# Fitting a minibinder to a MerR family regulator

The surface this binder covers has two parts: a long helix with a largely hydrophobic face, and a neighbouring patch where short helices and a turn mix charged and nonpolar groups. It belongs to a bacterial heavy-metal-dependent transcriptional activator/repressor of the MerR family.

Target sequence: MNIGELSKSSGVTTKLIRHYESIGLIPKTRRTDNGYRLYSEDDVHYVRFIKRSRELGFSLEDIKSLIGLWKNKSRSSKQVKQLAEKHLEELNLKLKQIKDMTDTLKHLVNHCHGDHRPDCPILKKLETEA

Starting binder, 76 residues: GPFPSASAEDGEWTRERILRILRRNVRILERMLDDLDSDPDAEYAAENSINGILRRIARALKRIIRAIMAALEAAA

Predicted starting complex, target first:
Amino acid sequence: MNIGELSKSSGVTTKLIRHYESIGLIPKTRRTDNGYRLYSEDDVHYVRFIKRSRELGFSLEDIKSLIGLWKNKSRSSKQVKQLAEKHLEELNLKLKQIKDMTDTLKHLVNHCHGDHRPDCPILKKLETEA
Amino acid sequence: GPFPSASAEDGEWTRERILRILRRNVRILERMLDDLDSDPDAEYAAENSINGILRRIARALKRIIRAIMAALEAAA
Repeated sequence: MNIGELSKSSGVTTKLIRHYESIGLIPKTRRTDNGYRLYSEDDVHYVRFIKRSRELGFSLEDIKSLIGLWKNKSRSSKQVKQLAEKHLEELNLKLKQIKDMTDTLKHLVNHCHGDHRPDCPILKKLETEA
Repeated sequence: GPFPSASAEDGEWTRERILRILRRNVRILERMLDDLDSDPDAEYAAENSINGILRRIARALKRIIRAIMAALEAAA
């Protein structure tokens, strides 16, 4: 299949497919006698795997490692588990930081409101300090 | 919680204490955005990926916090 057909089958743009080839995430494709690139069903599977892994937030470096484990039929489930656990830890850290920030904003909102007052008490107090 | 002493002194939050906390939050958000943008194909990633969503949340929070900081600084 050509690159346009690979793009449609995988849901990945042709620009991004060429990028993945250039950085070695998918193997170099064969060419026809006329010089056109020739892709196989294996290439559809590689591109779909890369797409799904990117949606989960894995880096290209991690995806390269995952593809290496996938191609090696003796791959260790321990190595896949370790990559997933590291990724979850990184996501959980970002979630905690965001949670702490929204807690700060919640405290500011709670102190900018009286049920009978239209303005923010914290900002009003700060405005009147000399 | 990250602000137990701040909660206990609700009426005594100073402009400088609030600004210090908000500046720290901006630095954390900038670090988070740097981590999310370290991926060479970040601009090619789908907006609905986990990193795309986190990036949009972090940028929105940074904008909101900077607007609050500007208001507090102008009130002085």

The binder's two helices lie along target residues L91 to L108, while the loop connecting them reaches toward target R54 and L60. All structures and binding effects here are model predictions, and experiments might disagree. Each round mutates the best design so far, called the template.

## The connecting loop and the helices beside it

In round 1, the D41->L + I50->V variant has a higher predicted affinity than the starting design. Binder D41 forms a salt bridge with target R54 and touches L60. Leucine instead nestles against target Y20, I23 and R54, with a backbone hydrogen bond to R54. Binder V50 keeps the isoleucine's contacts, including a backbone hydrogen bond to target E55. The new hydrophobic packing is a plausible cause, though neither mutation is tested alone. Both enter the template.

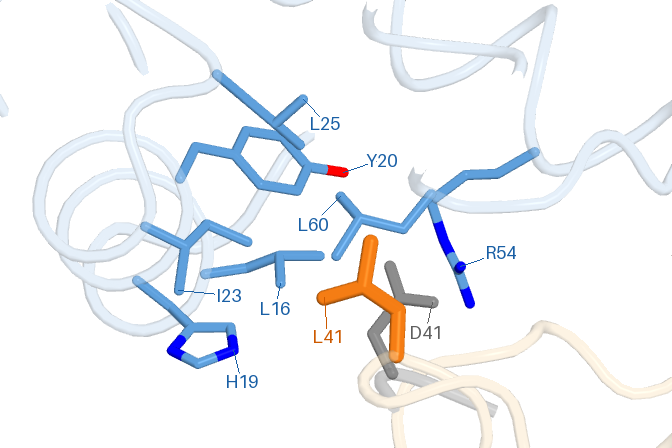
Binder D41->L near target Y20, I23 and R54, with the old side chain gray, the new one orange and target residues blue. Throughout, dashed lines are the polar contacts of just the one model drawn; a bond that most other predictions lack is treated as absent in the text.

In round 2, N25->H + D35->E + E43->P is predicted to benefit binding. On the binder's first helix, H25 retains contact with target M101 and adds a hydrogen bond to T104, while the longer E35 reaches target K94 for a salt bridge. Loop position 43 has no lasting contact before or after. Either new polar interaction could contribute, and all three mutations are carried forward.

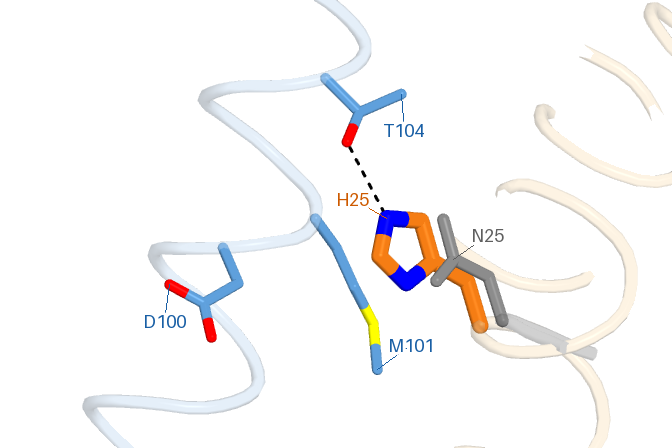
Binder N25->H beside target D100, M101 and T104.

Should E12->N + I68->V be made, as in round 3, recognition of the target is expected to stay much the same. Binder position 12 loses only a marginal contact with target R117. On the second helix, I68 rests against target I122, whereas valine merely grazes L105 and L108. The template stays.

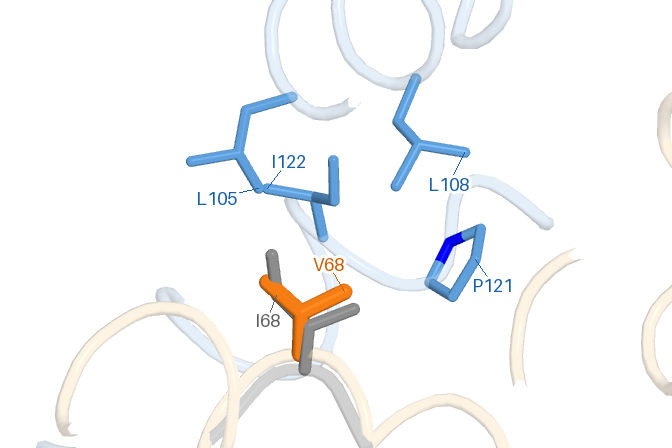
Binder I68->V with target L105, L108 and I122.

Engineered into the template in round 4, P40->M + L41->H + S49->I loosens predicted binding. Binder position 40 lets go of target L60, position 41 loses target Y20, I23 and R54, and the binder shifts on the target. Binder I49 gains a backbone hydrogen bond to target E55, which apparently cannot make up for the loop's lost packing. The mutations are dropped.

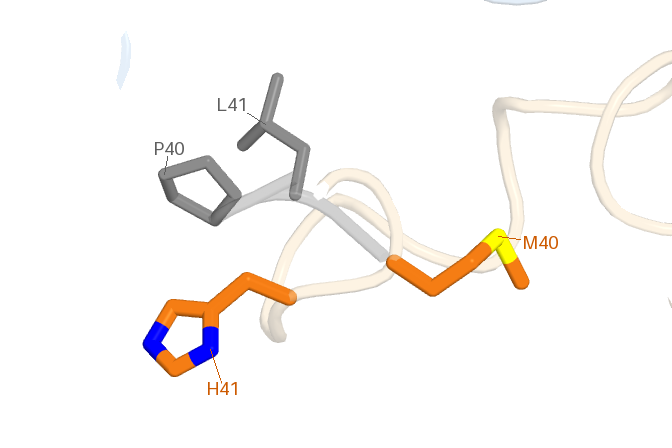
Binder P40->M + L41->H, with the old binder laid onto the new pose and no target residue close enough to draw.

## The helical face and its margins

With M32->F + L61->F + A67->L in round 5, the modelled interface is likely worse than the template's. Binder F32 adds target Q97 and I98 to its K94 contact, and F61 adds target L105 to I98 and M101. Position 67 largely loses its hold on target K125. More contact need not mean a better fit: the bulkier side chains may crowd the helices. None is kept.

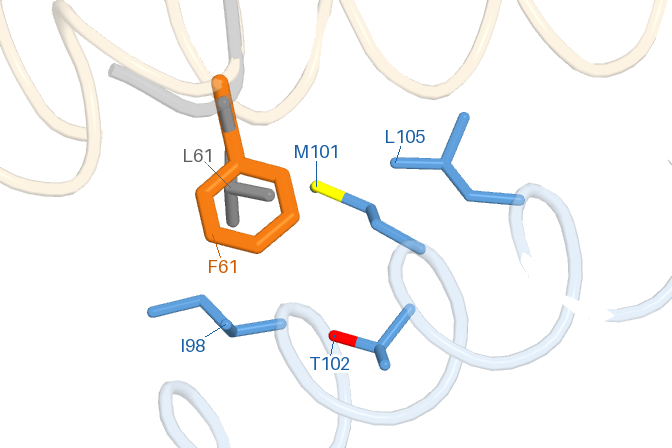
Binder L61->F among target I98, M101 and L105.

In round 6, E12->P + I21->R likely leaves predicted binding neither tighter nor looser. Binder R21 lies against target T104, which isoleucine only skims, and P12 gives up the faint contact with target R117. The exchange brings no evident gain, so the template stands.

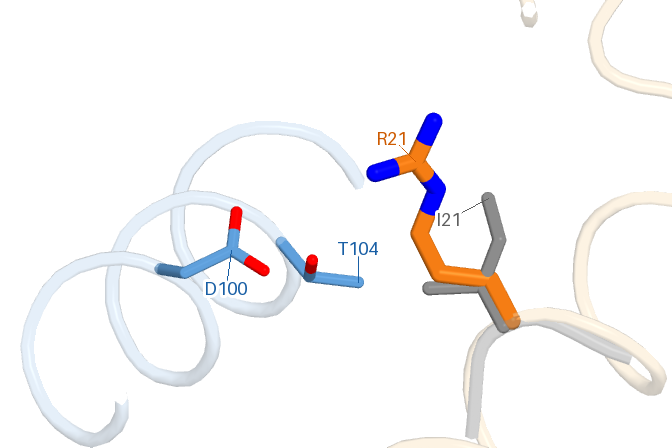
Binder I21->R near target D100 and T104.

In round 7, the L29->Q + S49->H + L72->M variant has a lower computed affinity than the template and is set aside. Binder Q29 still meets target M101, but puts a polar amide against that nonpolar side chain. Binder H49 touches target R54 as well as E55, while position 72 loses target P121 and binder L41 loses target I23. Both the polarity mismatch and the lost packing could be costly.

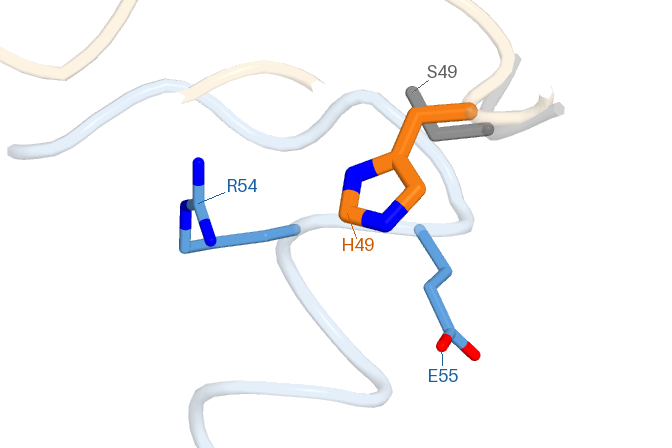
Binder S49->H beside target R54 and E55.

Applied in round 8, E12->P + I68->V is predicted to be neutral for binding. Binder P12 again has no lasting contact, and shortening I68 leaves only glancing contact with target I122 and L108. Neither mutation is adopted.

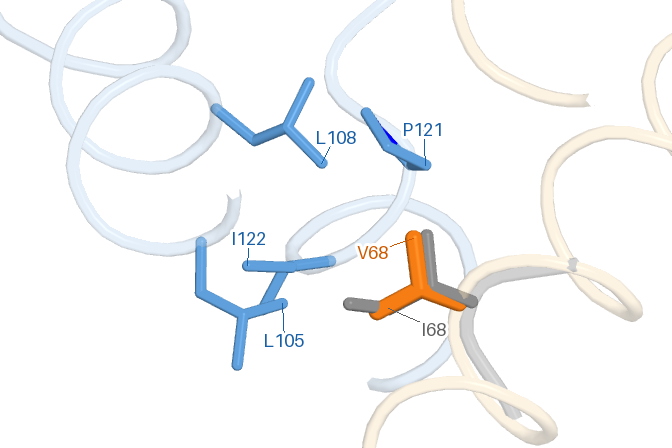
Binder I68->V near target L108 and I122.

With D10->G + I68->V in round 9, recognition is expected to continue essentially unaltered. Binder position 10 loses a slight contact with target H107, and this time V68 keeps target I122 and adds L126. The valine's partners vary between rounds with similar outcomes, suggesting a tolerant edge of the interface. The template is unchanged.

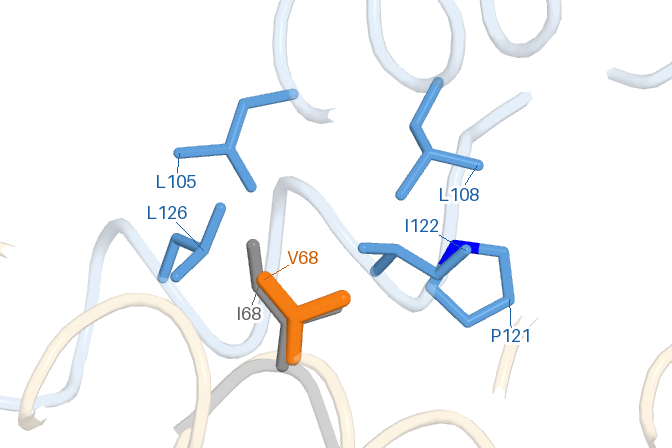
Binder I68->V with target P121, I122 and L126.

Introduced in round 10, G11->L + A42->Y greatly loosens predicted binding and is rejected. In the template, binder G11 lightly brushes target H107 and H111, as A42 does target R54. The variant cannot be placed reliably on the target, so contacts offer no explanation. One or both loop sites may need a small residue.

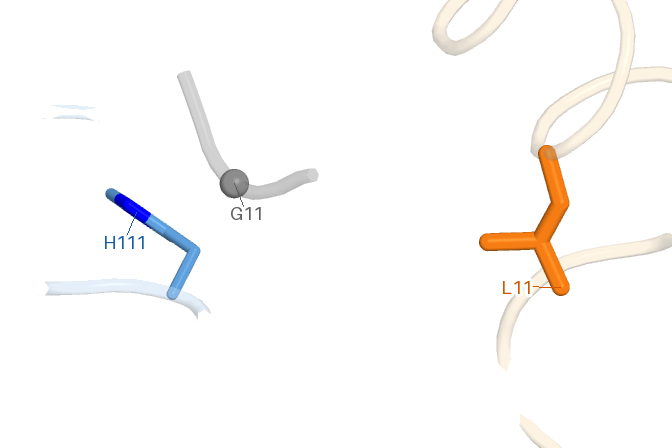
Binder G11->L near target H111, with the variant laid onto the template's pose.

## From the target's turn to its long helix

For V50->H + I64->W in round 11, the modelled interface is likely far worse than the template's. Binder H50 retains valine's backbone bond to target E55 and its contacts with L56 and G57. Binder W64 presses on target L105, which isoleucine hardly reaches. Elsewhere, binder D39 loses its hydrogen bond to the backbone of target L60. The larger rings may strain the fit, but the contacts do little to explain so large a drop. Both mutations are discarded.

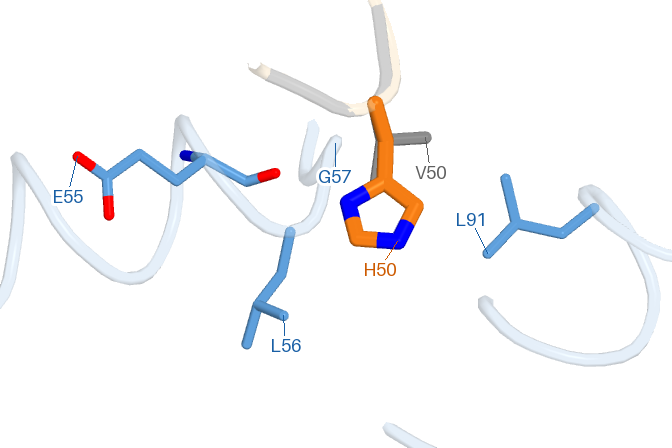
Binder V50->H beside target E55, L56 and G57.

In round 12, H25->Y likely makes the binder neither tighter nor looser in the model. Like histidine, tyrosine lies against target M101 and T104 and hydrogen-bonds to T104. Either polar ring seems to serve, and the template keeps H25.

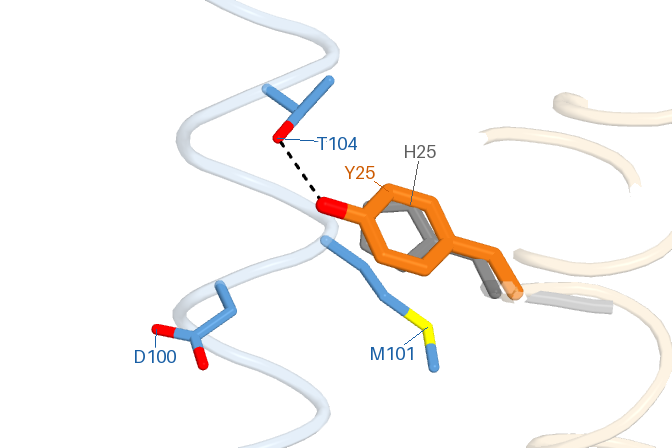
Binder H25->Y with target M101 and T104.

In round 13, the P2->E + N51->S + L54->Q variant's predicted affinity falls below the template's. Binder position 2 has no lasting contact either way. The shorter S51 loses target G57, and binder Q54 stays just within reach of target L91 and K94 but no longer I98. Reduced packing and added polarity early in the second helix may be responsible. The template stays.

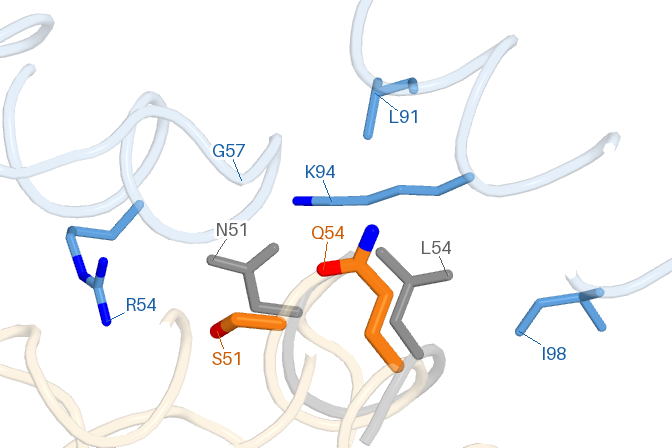
Binder N51->S + L54->Q near target G57, L91, K94 and I98.

In round 14, I65->F is predicted to be neutral for binding. Isoleucine scarcely meets target L105, whereas phenylalanine rests on both M101 and L105. However, binder L61 loses target I98 and binder L72 loses target P121, so gains and losses may cancel. The mutation is not kept.

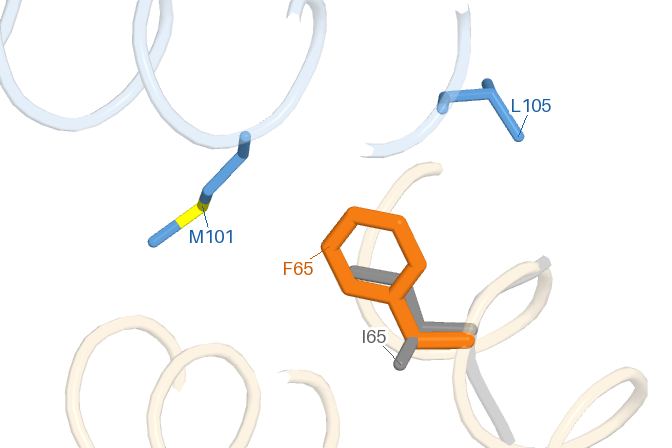
Binder I65->F beside target M101 and L105.

## The surface around target R54

Should D10->S + D39->K + I57->V be made, as in round 15, recognition is expected to deteriorate sharply. Binder D39 forms a salt bridge with target R54 and accepts a hydrogen bond from the backbone of target L60. Lysine loses both, only grazes target S59, and reverses the charge. Binder V57 still touches target I98, and position 10 loses only its faint contact with target H107. That makes D39->K the likeliest cause, though it is not isolated. All three are dropped.

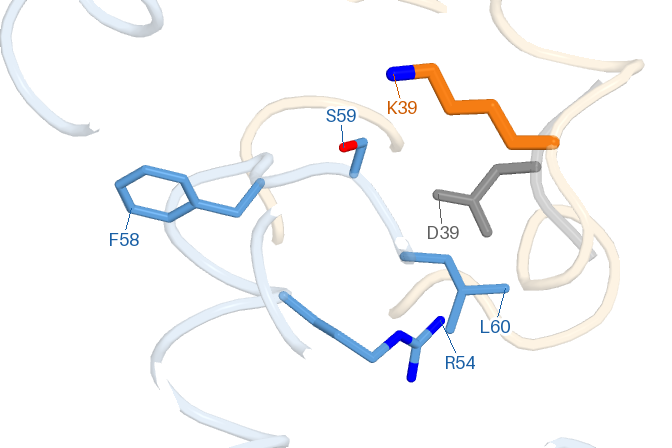
Binder D39->K near target R54, S59 and L60.

Engineered into the template in round 16, A45->D greatly tightens predicted binding. Alanine hardly reaches target R54, but aspartate forms a salt bridge with it, and binder D39 now lies against that arginine while keeping its own bridge. The gain comes despite binder R55 sitting close to the like-charged target R54 and binder I68 losing target I122. This lone mutation earns the credit, probably through the added charge pairing, and joins the template.

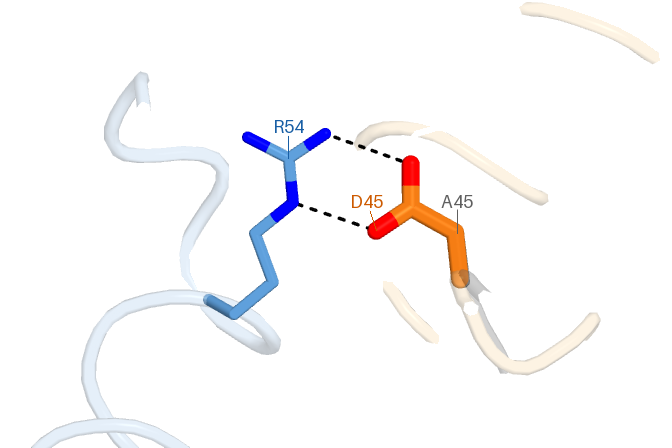
Binder A45->D beside target R54.

## The interface as a whole

The best design carries N25->H + D35->E + D41->L + E43->P + A45->D + I50->V. It is predicted to bind far better than the starting design, and its interface is modelled with confidence.

Final sequence: GPFPSASAEDGEWTRERILRILRRHVRILERMLDELDSDPLAPYDAENSVNGILRRIARALKRIIRAIMAALEAAA

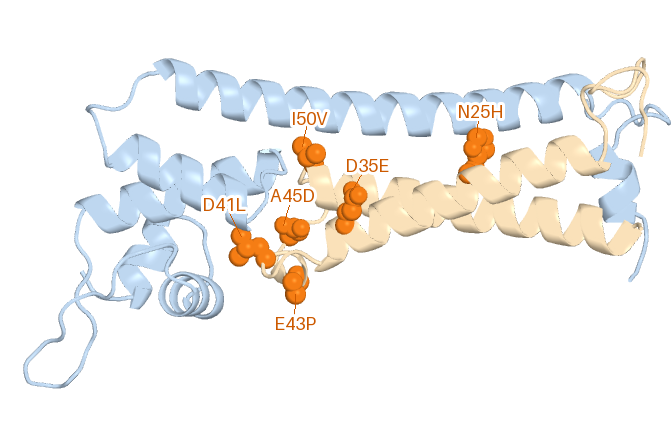
The final complex, with the target pale blue, the binder pale orange and side chains that differ from the start as orange spheres.

The predictions favor a connecting loop that offers target R54 acidic side chains at binder positions 39 and 45. Hydrophobic packing accompanies them: binder P40 on target L60, L41 on target Y20, L25 and L60, and Y44 on target L16 and H19. A compact aliphatic residue suits binder position 50, whose backbone bonds to target E55.

Along the target's long helix, the favored design keeps nonpolar binder residues I28, L29, M32, I57 and L61 against the stretch from K94 to M101. A hydrogen-bonding ring at binder position 25 meets target T104, and binder W13 and I18 cover target L108.

The predictions give no reward for the mutations tried at binder positions 12, 21, 65 and 68. With the caveat that these changes come in combinations, they argue against a positive charge at binder position 39, polar replacements at 29, 41 or 54, bulky residues at 11 or 42, and aromatic rings at 32, 50, 61 or 64.